Researcher: Which surface does this 90-residue minibinder cover on its target, a bacterial 8-oxo-dGTP diphosphatase?

The target sequence: MNESAPRHTGSSIIIHDGRGSVLLFLRDDKKEIPYPGMWDLPGGHVEAGETPYRCIVREMMEEIETDVEGCRPFRRYEFRDRTEHVFEMRLELDLERTTLHEGQLLRWFTRGETERTELAYGFNRVLGEWFEAFSG

The starting binder: MSRKELYEKQAEALKELAEEYLQELKDADADEEVQNLFLTFVESLQEYLEVVFRNGKDLEEAYENAVDLLKEDKETSLKIAEEKKEAAAQ

Structure prediction before any mutation:
């Protein structure tokens, strides 16, 4: 069990098309990593000396070569293993032109698809709350 | 008022509101962990406003959103502080 592992701070981002779909990525299917082969929100660990905002900007440039400066804070979540800072941004990416440096692939998910998919890291709750806040 | 003056006023107002909310957490006996996690979130809101200013985006909308998010996070922090006190009393 990894219950004795140090807690960390993470930043993740809900990139959405403004029409009800959100961007997820498929994690590598490796037994050495947590949640192998599961769909996940883009993001990563906040580094020493780095704010959660700078973290998500850095991670998105590293992972998908996408500048998310201007993204908006959505909510802070306290999970047993981490504090997660969730951001959101309306950004219509052409996935055929989008580079992916980590994980297997990127895909747009509708709300219904997210509700039928078990996401890594407890992100089903996060997306559920986001859809409720932005459904109007 | 100039766009820069608006931003500076908004940044100061957000800081003052955060200080008020931090005092509320202290008055509710929130421990240092709760206080520091709240302050880290405040930092994200401050950076958001700065980025909106630098990028020529709608400052009034961003400030209103930041104020709403700050209040929400303060309420969550108060709830966590209360839960920790109840757990410690058991």

Modeller: It covers the start of a target helix, around P52, Y53 and R54, a loop carrying E69, and neighbouring strands bearing R72, P73, R75, R76, H85 and F87. The binder's second helix lies across this patch, while its third meets the strand arginines. All structures and changes in binding here are computed predictions, unconfirmed by measurement.

Researcher: The first trial is E43H, in the binder's second helix. How does it fare?

Modeller: It is far less likely to bind than the start, by the model. E43 rests against target T51, whereas histidine only grazes it. That small difference does not explain so large a drop.

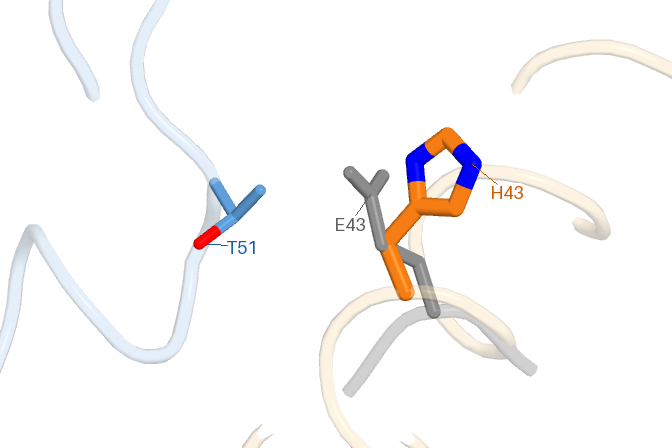
Binder swap E43H beside target T51, with the old side chain gray, the new one orange and target residues blue. These views use one predicted model apiece and draw its polar contacts as dashes; the description keeps to bonds found in a majority of the models.

Researcher: What about L37D, S44W and E47F together, along the same helix?

Modeller: They underperform badly in silico, leaving no reliable pose. Originally, L37 meets target T83, S44 sits just off target P52, Y53 and F87, and E47 bonds with target T51 and R54. Tryptophan may crowd that space, but the three effects cannot be separated.

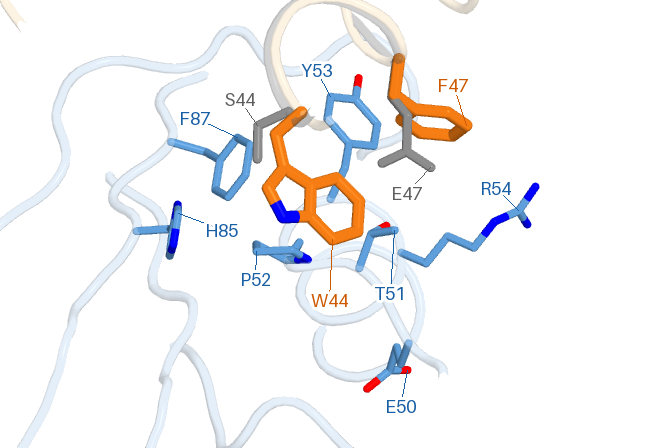
S44W and E47F laid onto the earlier pose, near target T51, P52, Y53, R54 and F87.

Researcher: And L45G in the second helix, with D73E in the third?

Modeller: By the model, binding is much less likely, and the binder cannot be placed with confidence. L45 normally leans on target P73, and D73 forms a salt bridge with target R76. Glycine removes a nonpolar side chain and tends to loosen helices, while glutamate moves the charge outward. Either could be responsible.

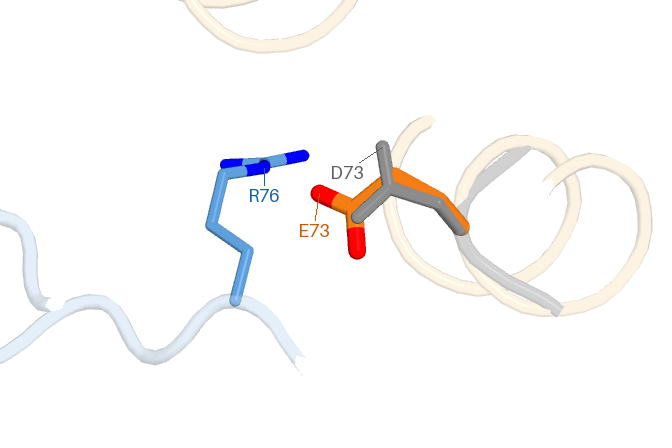
D73E laid onto the earlier pose, beside target R76.

Researcher: How does R54H do, near the end of the binder's second helix?

Modeller: It underperforms in silico, so the start remains the running best. The arginine forms a salt bridge with target E69, but the shorter, mostly neutral histidine finds no lasting partner. Binder E43 also slips off target T51. Losing these contacts with nothing in return probably accounts for the decline.

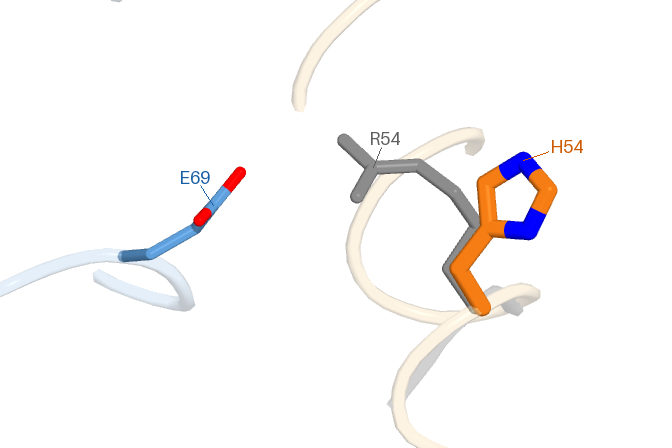
Binder swap R54H beside target E69.

Researcher: What happens next door, with N55K?

Modeller: This variant is more likely to bind, by the model, and becomes the running best. Asparagine hardly reaches target E69, whereas lysine lies against it. A longer, positive side chain plausibly suits this acidic loop, even though binder R54 now sits near the like charge of target R54.

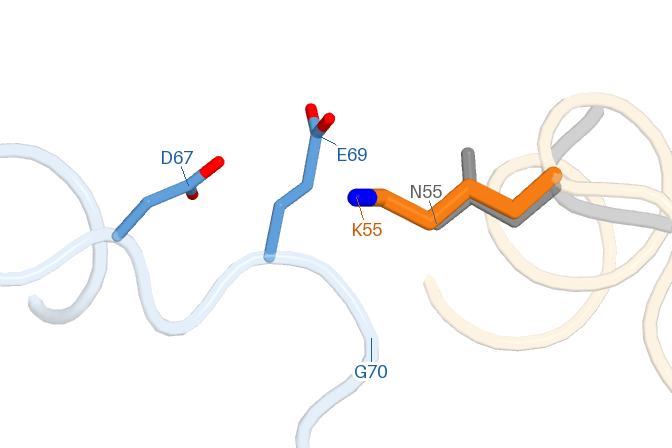
N55K with target D67, E69 and G70.

Researcher: With K55 carried forward, what does E47Y do in the second helix?

Modeller: It underperforms the running best in silico. Glutamate hydrogen-bonds to target T51, touches target Y53 and pairs with target R54. Tyrosine keeps the Y53 contact and hydrogen-bonds to target E69 instead, while nearby contacts rearrange. The new bond apparently cannot replace the acid's interactions.

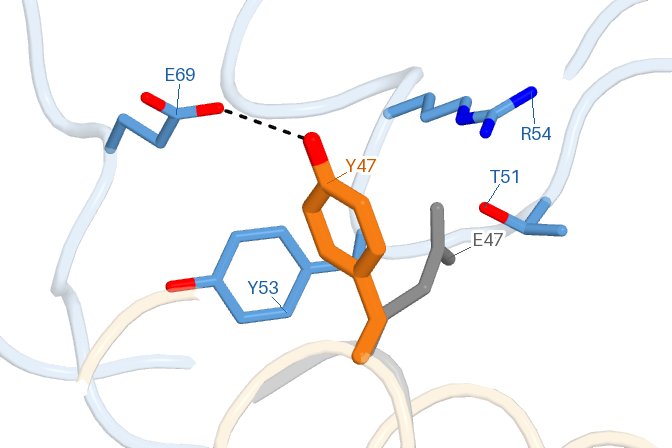
E47Y among target T51, Y53, R54 and E69.

Researcher: Suppose that helix takes T40F, Y48R and R54K.

Modeller: The result is far less likely to bind, by the model, and has no dependable pose. Beforehand, T40 touches target P52 and H85, Y48 covers target C71, R72 and P73, and binder R54 pairs with target E69. An arginine beside target R72 could be repelled, though this trial isolates none of the swaps.

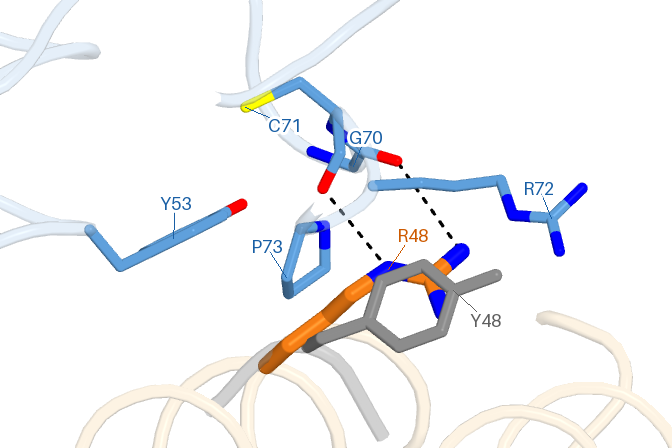
Y48R near target Y53, C71, R72 and P73.

Researcher: What of F41V and V51M in the second helix, plus E72R in the third?

Modeller: They perform about level in silico and are not kept. V41 retains target R76 but loses H85, and M51 meets target Y53 and E69 as valine does. Binder R72 lies against target R75, with like charges replacing a salt bridge. Binder R54 loses its bridge to target E69, while K55 gains one to target D67. Gains and losses may cancel.

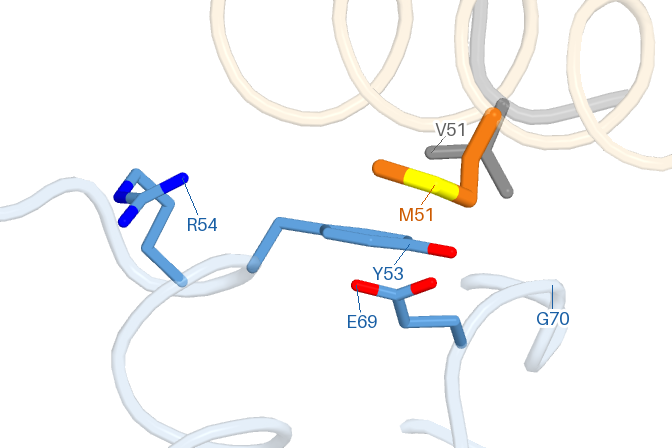
V51M with target Y53, R54, E69 and G70.

Researcher: And D73Y alone, in the third helix?

Modeller: Binding becomes much less likely, by the model. Tyrosine touches target R76 and hydrogen-bonds to it, but aspartate's salt bridge is gone, and binder F41 loses its hold on that arginine. This suggests that a compact acid suits the spot better than a bulky neutral ring.

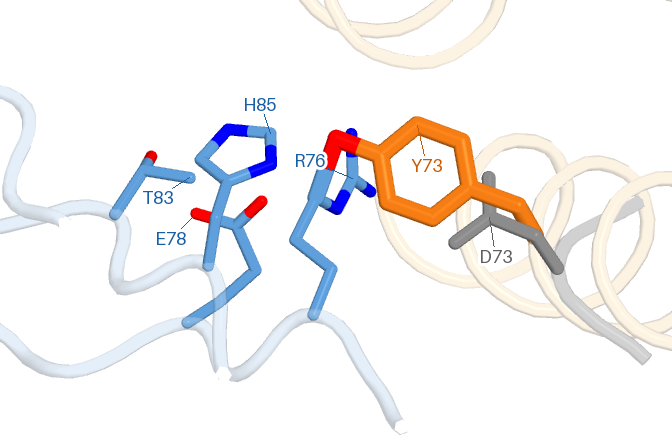
D73Y near target R76, E78, T83 and H85.

Researcher: How about E47W with I80E, farther along the third helix?

Modeller: The pair underperforms in silico. Tryptophan lies on target Y53 and R54, giving up glutamate's hydrogen bond and salt bridge. I80 rests on target E78, whereas E80 bridges to target R76 while sitting near E78's like charge. The resemblance to E47Y points toward position 47, without proving it.

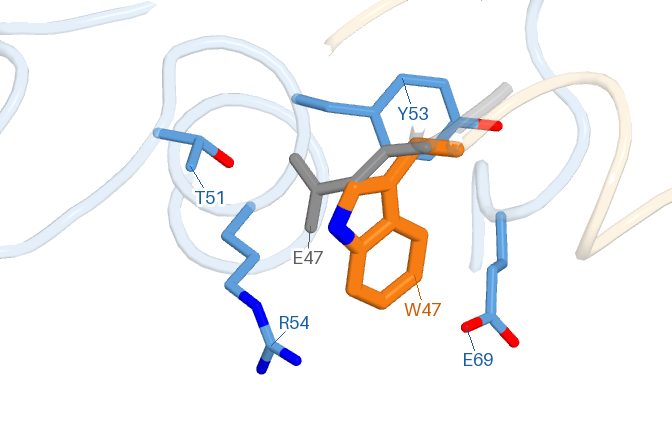
E47W among target T51, Y53, R54 and E69.

Researcher: What if I80E comes with N65L and E72F, all in the third helix?

Modeller: That combination outperforms in silico, and all three join K55 in the running best. Leucine keeps asparagine's contact with target R72. Phenylalanine lies against target R75 in place of a salt bridge, and E80 again pairs with target R76. Binder L37 gains target R76 and E78, while F41 loses target H85. Arginine offers a flat face and a hydrocarbon stem, which may suit nonpolar partners, but no swap earns the credit alone.

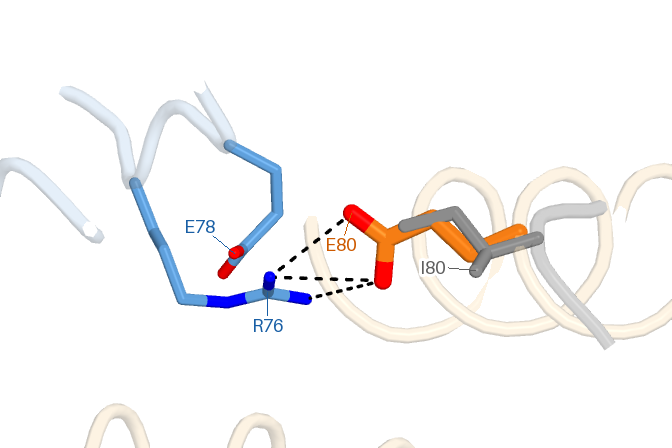
I80E beside target R76 and E78.

Researcher: From there, what follows from E33T in the second helix, with F72E and S77Q in the third?

Modeller: The design is less likely to bind, by the model. T33 loses a faint touch on target R7, E72 restores the bridge to target R75, and Q77 contacts target R76 without serine's hydrogen bond. Binder L37 also withdraws from target R76 and E78. Regaining a salt bridge evidently does not guarantee a better prediction.

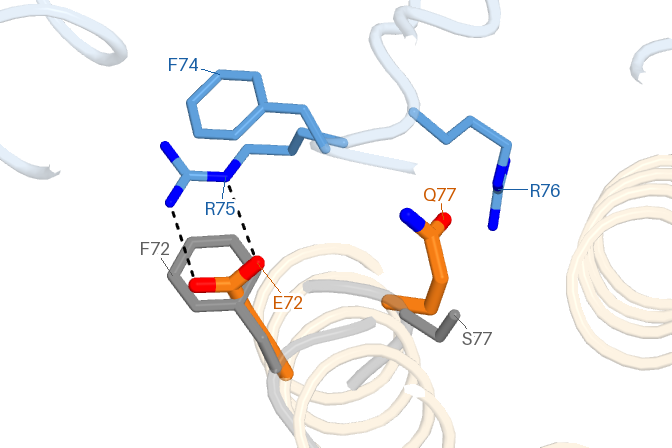
F72E and S77Q with target F74, R75 and R76.

Researcher: How do Y48N and F72Q compare with the running best?

Modeller: They underperform by a wide margin in silico. N48 hydrogen-bonds to the backbone of target C71 and still meets P73, but no longer covers target R72. Q72 stays against target R75 and adds a hydrogen bond. The new polar bonds seem a poor exchange for the aromatic surfaces.

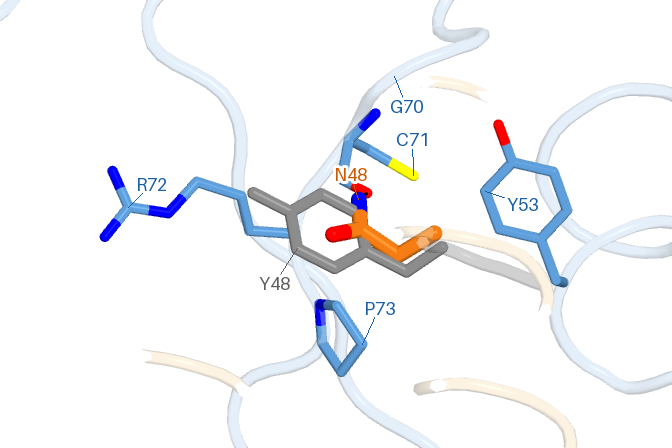
Y48N near target Y53, C71, R72 and P73.

Researcher: And E47D with Y48W?

Modeller: By the model, this pair is less likely to bind. Aspartate keeps the contacts with target T51 and Y53 but loses the bridge to target R54, presumably because it is shorter. Tryptophan picks up target Y53 and lets go of C71. Preserving charge and aromatic character may not suffice when reach and shape change.

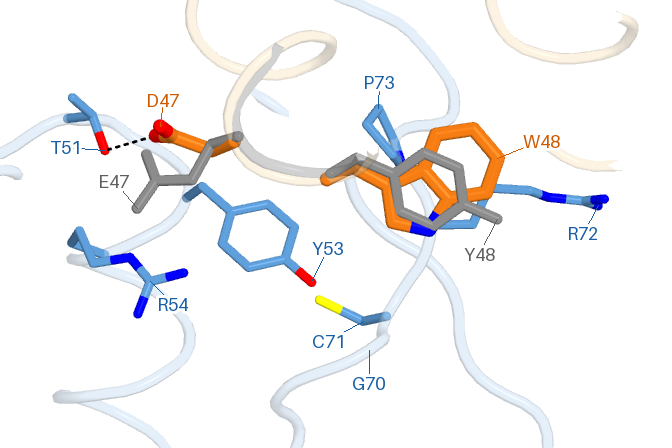
E47D and Y48W with target T51, Y53, R54, C71, R72 and P73.

Researcher: What about S44V in the second helix and K57M in the loop after it?

Modeller: Together they outperform the running best in silico and are carried forward. Serine rests on target F87, while valine also reaches target P52 and P73. Methionine settles against target G70, where lysine has no stable contact. Binder L37, T40 and F41 shed some contacts, but the added nonpolar packing plausibly outweighs that. Either swap, or both, could supply the gain.

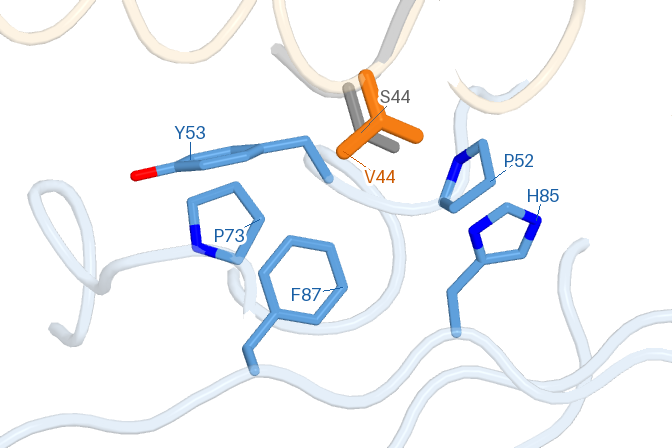
S44V among target P52, Y53, P73, H85 and F87.

Researcher: What do E47V and Y48V do?

Modeller: They make binding far less likely, by the model, and the binder adopts a different pose. V47 keeps only target Y53, losing the bonds to target T51 and R54. V48 makes no consistent contact, where tyrosine spans target Y53, C71, R72 and P73. The original pair probably helps set the helix's position.

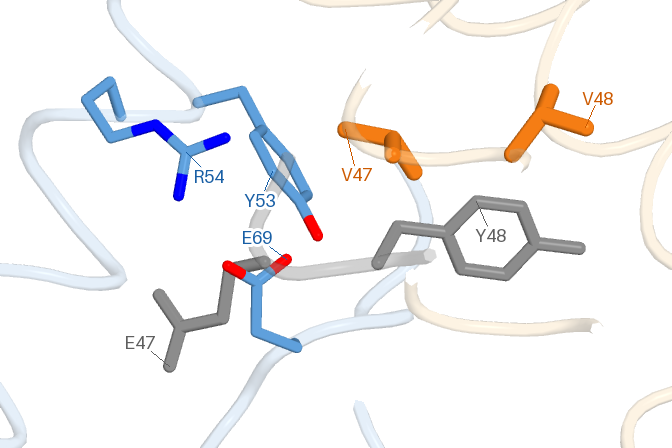
E47V and Y48V, with the old binder laid onto the new pose, near target Y53, R54 and E69.

Researcher: Which design ranks highest overall?

Modeller: The one carrying S44V, N55K, K57M, N65L, E72F and I80E. It far outperforms the start in silico, with a confidently predicted interface.

Its sequence: MSRKELYEKQAEALKELAEEYLQELKDADADEEVQNLFLTFVEVLQEYLEVVFRKGMDLEEAYELAVDLLKFDKETSLKEAEEKKEAAAQ

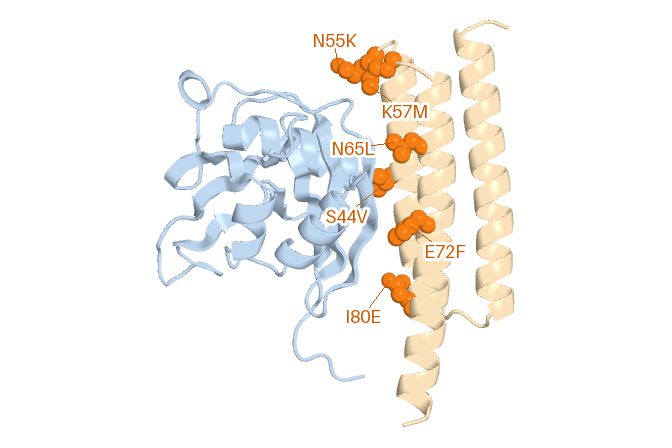
The whole final complex, with the target pale blue, the binder pale orange and side chains that differ from the start as orange spheres.

Researcher: So what does this target want from a binder?

Modeller: The predictions favor a nonpolar centre flanked by well-placed charges. On the binder's second helix, that means valine at 44 against target P52, P73 and F87, leucine at 45 on target P73, and tyrosine at 48 across target C71 to P73. Those preferences are inferred from combined swaps. Single swaps support glutamate at 43 and 47, the latter reaching target T51 and R54, and long positive side chains at 54 and 55 beside target E69.

On the third helix, the clearest preference is aspartate at 73, paired with target R76. Binder S77 and E80 engage that same arginine, L65 and F72 lie along target R72 and R75, and M57 in the loop reaches target G70, though these are favored only as parts of combinations.

The predictions argue against histidine at 43 or 54, and against trading the acids at 47 or 73 for aromatic rings. Every combination that replaces Y48 also underperforms in silico, as do those with tryptophan at 44 or glycine at 45. On this surface, a new hydrogen bond should be weighed against the packing or charge pairing it displaces.